# Interface replacements in an antibody Fv designed against the cytochrome b6-f iron-sulfur subunit

The starting design was an antibody Fv modelled across loops and short strands of the cytochrome b6-f complex iron-sulfur subunit from Bacillota. All structures and outcomes described here were predicted by computation, and none was checked by experiment.

Target sequence: MAKQIECSRRTVLRFAWAGMVAVGGLSVKPLVDYLMSKEDQPRSPLVSYAKSLEEKTDWQHVPNSRVWVKRDDQGIAALVATCTHLGCEVTYHLERKQWLCPCHGSIYDTEGRPVAGPAPKALPRAAVERKADGSLIINTEKQVGLDVRL

Starting design: VH: EVQLLESGGGLVQPGGSLRLSCAASGFTFSSYGMSWVRQAPGKGLEWVSSITARRDLPYYADSVKGRFTISRDNSKNTLYLQMNSLRAEDTAVYYCARLEEKDGGGLTGMDVWGQGTTVTVSS VL: QAVLTQPASLSASPGASASLTCTLRSGISVGKWEIYWYQQKPGSPPQYLLRYFSDSEKQQGSGVPSRFSGSKDASANAGILLISGLQSEDEADYYCMILHDFNLVFGGGTKLTVL

Modelled complex:
Amino acid sequence: MAKQIECSRRTVLRFAWAGMVAVGGLSVKPLVDYLMSKEDQPRSPLVSYAKSLEEKTDWQHVPNSRVWVKRDDQGIAALVATCTHLGCEVTYHLERKQWLCPCHGSIYDTEGRPVAGPAPKALPRAAVERKADGSLIINTEKQVGLDVRL
Amino acid sequence: EVQLLESGGGLVQPGGSLRLSCAASGFTFSSYGMSWVRQAPGKGLEWVSSITARRDLPYYADSVKGRFTISRDNSKNTLYLQMNSLRAEDTAVYYCARLEEKDGGGLTGMDVWGQGTTVTVSS
Amino acid sequence: QAVLTQPASLSASPGASASLTCTLRSGISVGKWEIYWYQQKPGSPPQYLLRYFSDSEKQQGSGVPSRFSGSKDASANAGILLISGLQSEDEADYYCMILHDFNLVFGGGTKLTVL
């Protein structure tokens, strides 16, 4: 009785598992893509910025985020103020036109390139899209090169 | 052994100039940022200026900007502080200090200090 | 508003522990800053004691006894220098320092008296 039930349960699980694999390979592709997309998602969410940035600006902080945005002659850029050494938040100094990591003394130029200290590479740049209402959305999940503009 | 030896202090009138030197030995001077820190009689420590190891980027306290110039000569293992337009409130012991190396010579805290040199600005 | 605030003095008995605080100004969160600590005895230059960012990111200065340690109190927005097993030679001025806005900013210092 108990052995037959355990064997039947194991047999049902093997058939269910085998059937789920076969059906999964053919009909659950969208579900697998969804699950893989969830597991691969960056931790940072999409960030909204209400201003349109139609005129040139220096780096502007997006409230409640580590995102900064600017408009230069080439267009709109977004930067994530996360130090590439160990991930501390960096700050921008308007007069010096430089970024400083207070944790280990890394210094970056205006574009976010390292100029001194332990940081090995430039501050991350994020993709920018304009919404229908003219506001901006910054996808911190999508890194772009330093020369990319909206 | 790491050593920092300041020199060039002395008595100077207000509006005068003075150049401090700091001779470094016992380490690869060009690999480290350097600082000047001062202490007025009976007072606490006050940062004056720092210079990074790479690109010799100078940084100054607001109280000395435009009057003081930090520089270094890596071939002589020597740090300098040119002090112009001196004021009575610049009277202090001036310490040379080495910035801690954290891969790449950034702007960090000090790990080695000299004995100091005294600057007195008085009529 | 001072960037760093330290009590002017603190007294403790030999063999006891002293907890020296370094409080950051409102708007500067202690969790984001590496805090350096310095000791200065009368007539002598300052000496580097230690730096503390976190338990995994800290350093003891060369030759500094292990009874000196750093920590942070997030609820008080303060860095802490703990000196355990106090000895008469620990009587000194103690300064904290952070790198803030491209400045190396010192606290006002605490005079520790060992009675």

Binder residues carry the prefix H: (heavy chain) or L: (light chain), and target residues have none. Numbering is sequential along each chain.

In CDR-H3, H:Gly104 and H:Leu107 formed backbone-to-backbone hydrogen bonds with Gly117 and Gly105, while H:Lys102 lay against His104 and H:Asp103 against Pro118. CDR-H2 met Arg96, Gln98, Ile107 and Val115. The light chain placed aromatic rings on Pro102, on Cys88 and Cys103, and on a patch around Leu100, and added polar contacts to Glu89 and His104. Each candidate was made from, and compared with, the best design so far, called the template.

## 1. L:Glu57Asp/L:Phe102Ile

Aspartate replaced L:Glu57, which hydrogen-bonded to His104, and isoleucine replaced L:Phe102, which lay against His93, Arg96, Gln98, Leu100 and Ile107. The candidate ranked worse and had no reliable binding geometry. The shorter acid may have failed to reach His104, although the two effects could not be separated.

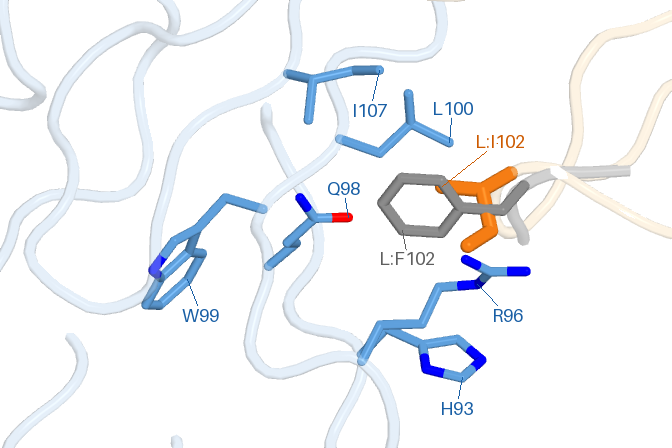
L:Phe102Ile overlaid on the template pose near His93, Arg96 and Leu100, with the old side chain gray, the new one orange and target residues blue. Here and below, any dashes link polar atoms that lie close in one sampled model; only those that persist from model to model count as bonds in the text.

## 2. H:Pro58Ile/L:Phe102Ile

L:Phe102Ile was next paired with isoleucine at H:Pro58, a CDR-H2 residue that grazed Arg96. Predicted binding was weaker. The Fv could not be placed with confidence; losing proline's backbone constraint may have loosened CDR-H2.

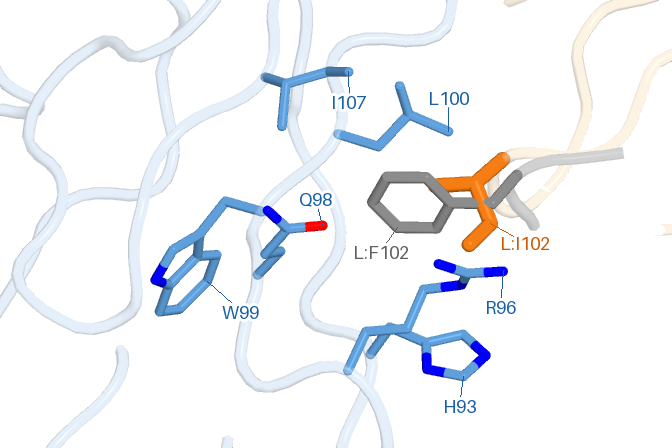
L:Phe102Ile on the template pose, beside Arg96, Gln98 and Ile107.

## 3. H:Leu107Ile/L:Glu57Tyr

H:Leu107, whose backbone bonded to Gly105, became isoleucine, and L:Glu57, the partner of His104, became tyrosine. This pair came out behind in the prediction, with its contacts unresolved. Branching close to the backbone could have strained the Gly105 bond, or the bulky ring could have fitted poorly beside His104.

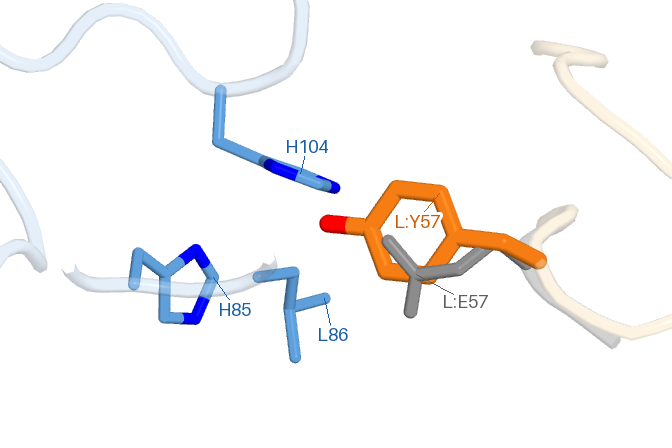
L:Glu57Tyr on the template pose, with His85, Leu86 and His104.

## 4. H:Pro58Trp/H:Tyr59Ile

Tryptophan replaced H:Pro58, at the edge of Arg96, and isoleucine replaced H:Tyr59, which rested on Arg96 and Ile107 and hydrogen-bonded to Gln98. The candidate ranked worse. No dependable complex emerged, but an isoleucine side chain cannot hydrogen-bond, and tryptophan may have crowded the loop.

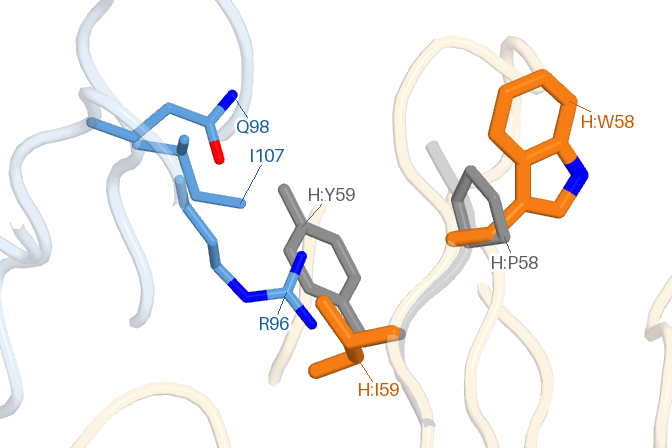
H:Pro58Trp/H:Tyr59Ile on the template pose, facing Arg96, Gln98 and Ile107.

## 5. H:Arg54Val/H:Tyr59Asp

H:Arg54, which had no persistent target contact, became valine, while H:Tyr59, beside Arg96, Gln98 and Ile107, became aspartate. Binding was predicted to be weaker, and the placement was uncertain. Any attraction between aspartate and Arg96 probably did not compensate for the lost ring.

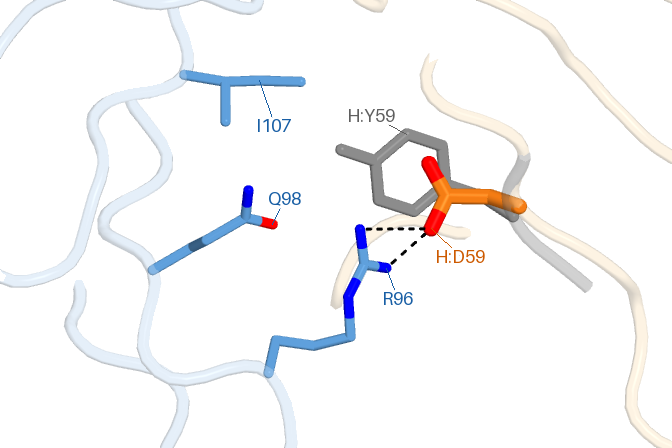
H:Tyr59Asp with Arg96, Gln98 and Ile107.

## 6. H:Arg55Lys/H:Glu101Gly

Lysine replaced H:Arg55, which leaned on Val115, and glycine replaced H:Glu101, a CDR-H3 residue without a stable target partner. The candidate came out ahead in the prediction and became the template.

H:Lys55 only brushed Val115, and H:Gly101 made no lasting contact. Elsewhere, H:Thr52 gained packing against Ala116, and H:Thr108 took over from H:Lys102 against His104. Glycine may have let CDR-H3 settle differently, but neither replacement was tested alone.

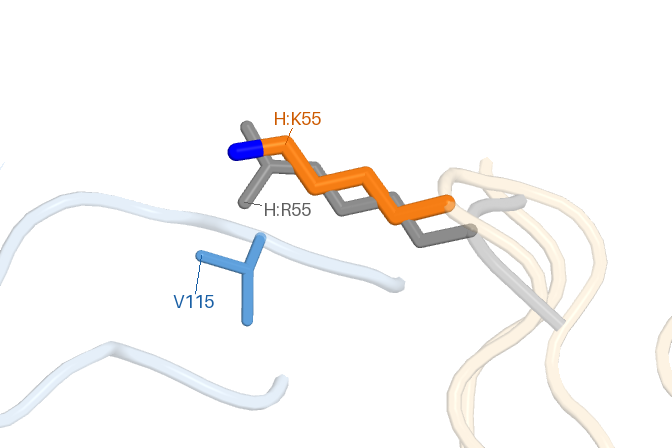
H:Arg55Lys beside Val115.

## 7. H:Gly106Arg/L:Asp101Pro

H:Gly106, in light contact with Gly105, Ala116 and Gly117, became arginine. L:Asp101, which lay against His93 and hydrogen-bonded to it, became proline. Predicted binding was far weaker, with no credible docking. Arginine probably lacked room so near the target backbone, and proline would both remove the carboxylate and constrain CDR-L3.

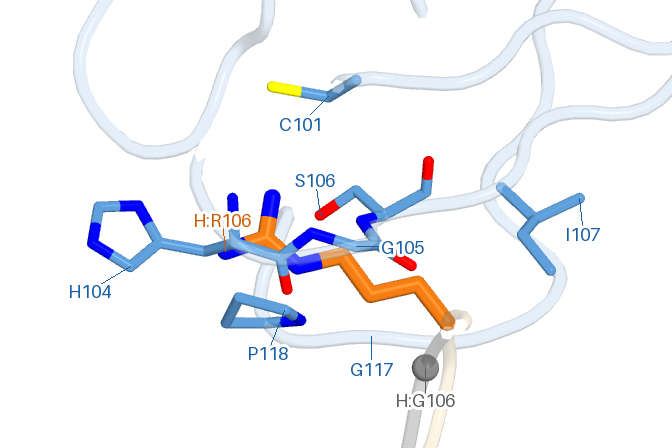
H:Gly106Arg on the template pose, among His104, Gly105, Gly117 and Pro118.

## 8. H:Arg54Thr/L:Phe102Leu

Threonine replaced H:Arg54, which now skimmed Val115, Ala116 and Gly117, and leucine replaced L:Phe102 on the patch around Leu100. The candidate ranked far worse. It gave no trustworthy contacts to explain the size of the loss or assign it to either replacement.

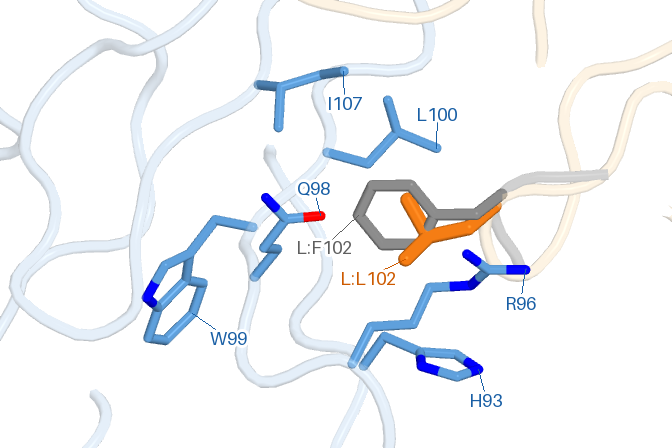
L:Phe102Leu on the template pose, near His93, Arg96 and Leu100.

## 9. L:Trp33Tyr/L:Phe102Ile

L:Trp33, which covered Pro102, became tyrosine, and L:Phe102, on the Leu100 patch, became isoleucine. Predicted binding was stronger, and both replacements were carried forward.

L:Tyr33 kept a ring against Pro102, a favorable kind of pairing, and L:Leu99 now packed there too. L:Ile102 retained His93, Arg96 and Leu100 but gave up Gln98 and Ile107. The smaller side chains may have let the light chain close around Pro102. Since L:Phe102Ile also appeared in candidates 1 and 2, it was either merely tolerated or useful only in the right setting.

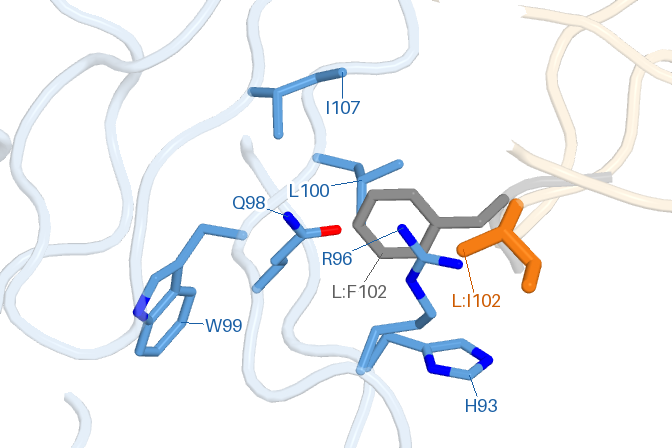
L:Phe102Ile with His93, Arg96, Gln98, Leu100 and Ile107.

## 10. H:Tyr59Gln/H:Leu107Phe

Glutamine replaced H:Tyr59, the partner of Arg96, Gln98 and Ile107, and phenylalanine replaced H:Leu107, bonded to Gly105. The pair fell far behind in the prediction and had no well-defined placement. Glutamine can hydrogen-bond but lacks tyrosine's flat packing face, and phenylalanine may have displaced CDR-H3.

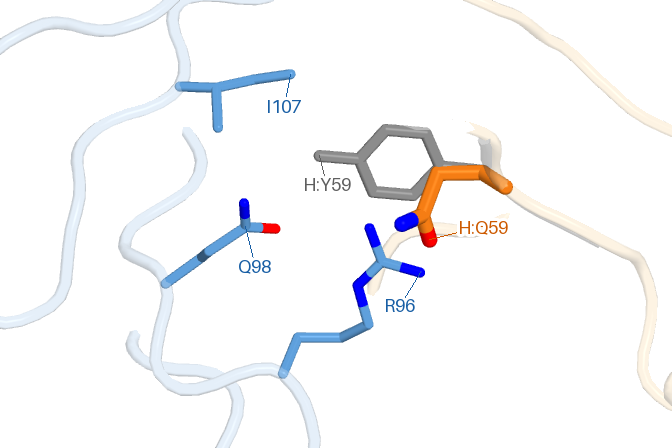
H:Tyr59Gln on the template pose, with Arg96, Gln98 and Ile107.

## 11. H:Gly105His/L:Lys32Ile

H:Gly105, which lightly touched Ala116 and Gly117, became histidine, and L:Lys32, salt-bridged to Glu89, became isoleucine. The candidate ranked far worse, leaving its interface undetermined. Isoleucine could not form the salt bridge, and histidine may have been too large for the glycine-rich loop tip.

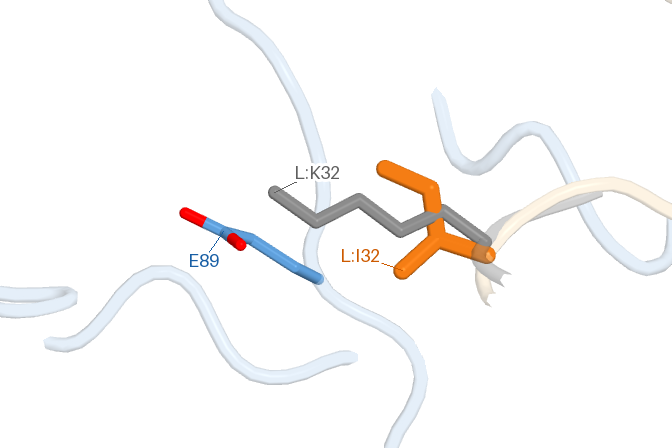
L:Lys32Ile on the template pose, opposite Glu89.

## 12. H:Leu107Tyr

The only replacement was tyrosine for H:Leu107, which bonded through its backbone to Gly105. Predicted binding was much weaker, and no reliable complex was obtained. The side chain therefore mattered even though the bond belonged to the main chain. A large ring near Leu100 and Ile107 plausibly held the two backbones apart.

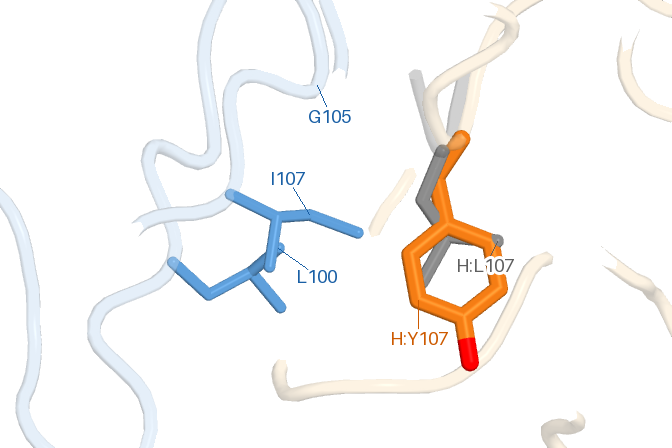
H:Leu107Tyr with Leu100, Gly105 and Ile107.

## 13. H:Arg54Ile/H:Leu107Phe

Isoleucine replaced H:Arg54, now marginally touching Pro114 and Val115, and phenylalanine replaced H:Leu107 opposite Gly105. This candidate came out far behind in the prediction, without a convincing orientation. Candidates 10 and 12 suggested that the ring was poorly accommodated, though H:Arg54Ile may have contributed.

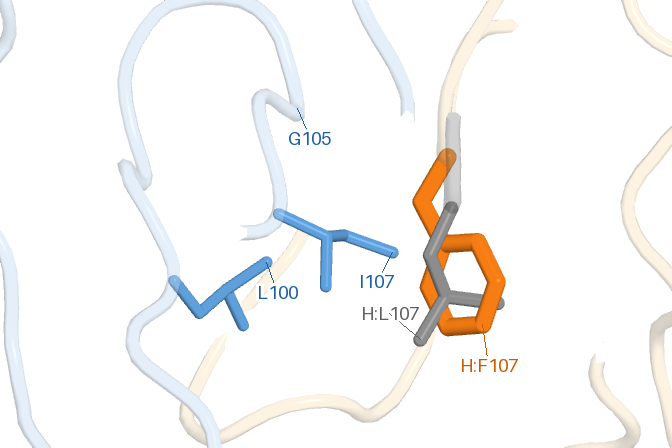
H:Leu107Phe beside Leu100, Gly105 and Ile107.

## 14. L:Leu99Val

L:Leu99, the CDR-L3 residue packed against Pro102, was shortened to valine. The candidate ranked worse. L:Val99 made only glancing contact with Leu100 and Pro102, suggesting that the position needed leucine's reach as well as its hydrophobicity.

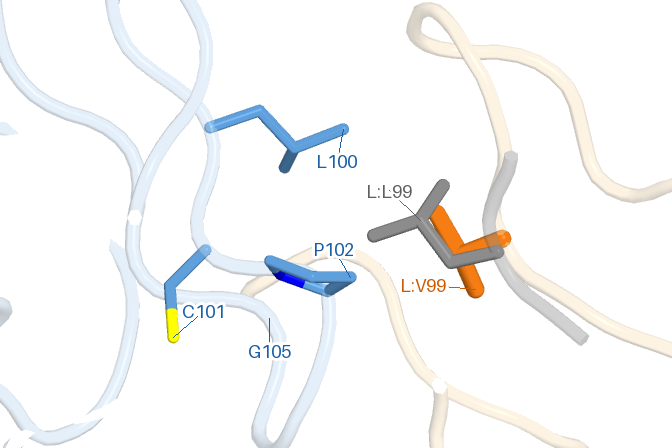
L:Leu99Val with Leu100, Cys101, Pro102 and Gly105.

## 15. H:Arg54Glu/L:Phe53Val

H:Arg54, on the fringe of Pro114 and Val115, became glutamate, and L:Phe53, lying over Cys88 and Cys103, became valine. Binding was predicted to be far weaker, and the new contacts were unresolved. Valine probably could not cover the cysteines as the ring had, although the charge reversal could also have mattered.

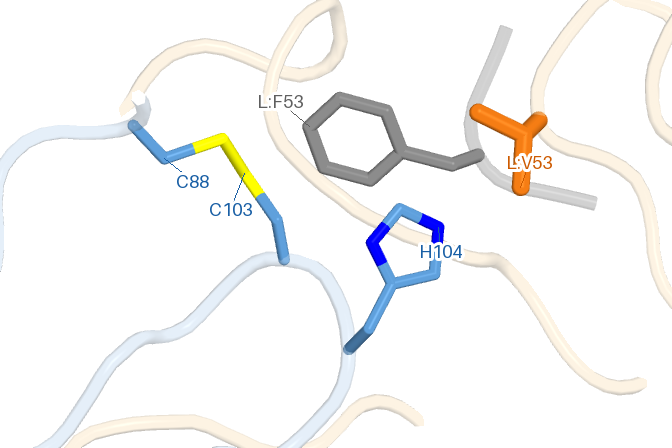
L:Phe53Val near Cys88, Cys103 and His104.

## 16. L:Glu34Met

Methionine replaced L:Glu34, a CDR-L1 residue that rested on Cys103 and hydrogen-bonded to His104. The candidate ranked better and became the template.

L:Met34 packed against both residues without the hydrogen bond, and H:Lys55 gained firmer contact with Val115. A flexible, nonpolar thioether likely suited the cysteine and the histidine ring while avoiding the cost of partly burying a charge.

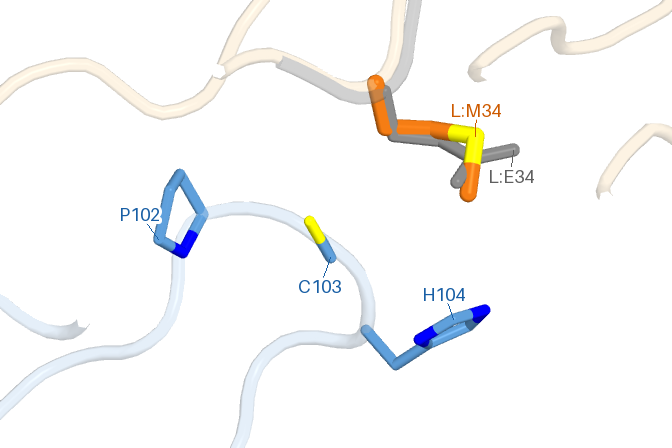
L:Glu34Met with Pro102, Cys103 and His104.

## The resulting design and the target's preferences

The best design was candidate 16: VH: EVQLLESGGGLVQPGGSLRLSCAASGFTFSSYGMSWVRQAPGKGLEWVSSITARKDLPYYADSVKGRFTISRDNSKNTLYLQMNSLRAEDTAVYYCARLEGKDGGGLTGMDVWGQGTTVTVSS VL: QAVLTQPASLSASPGASASLTCTLRSGISVGKYMIYWYQQKPGSPPQYLLRYFSDSEKQQGSGVPSRFSGSKDASANAGILLISGLQSEDEADYYCMILHDINLVFGGGTKLTVL

It carried H:Arg55Lys/H:Glu101Gly/L:Trp33Tyr/L:Glu34Met/L:Phe102Ile and ranked far better than the start. Its interface was predicted with moderate confidence.

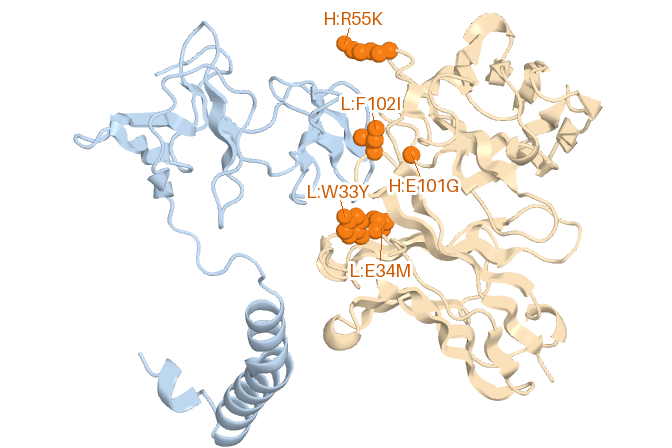
The final complex, with the target pale blue, the binder pale orange and side chains that differ from the start as orange spheres.

In the light chain, the predictions favored nonpolar cover for Cys88, Pro102, Cys103 and His104: rings at L:Tyr33 and L:Phe53, and sufficiently long side chains at L:Met34 and L:Leu99. Only the latter two were supported by single replacements. L:Ile102 sufficed on the Leu100 patch, while L:Lys32 supplied a positive charge for Glu89 and L:Glu57 a hydrogen bond for His104.

In the heavy chain, they favored the ring and hydroxyl of H:Tyr59, and a glycine-rich CDR-H3 bonded to the target backbone through H:Gly104 and H:Leu107. H:Thr52, H:Lys55 and H:Thr108 added packing, and the H:Pro58 backbone bonded to Arg96.

The clearest changes to avoid were an aromatic ring in place of H:Leu107 and a shortened L:Leu99. On the less certain evidence of paired replacements, the predictions also disfavored adding bulk at H:Gly105 or H:Gly106 and replacing H:Arg54, H:Pro58, H:Tyr59, L:Lys32, L:Phe53, L:Glu57 or L:Asp101.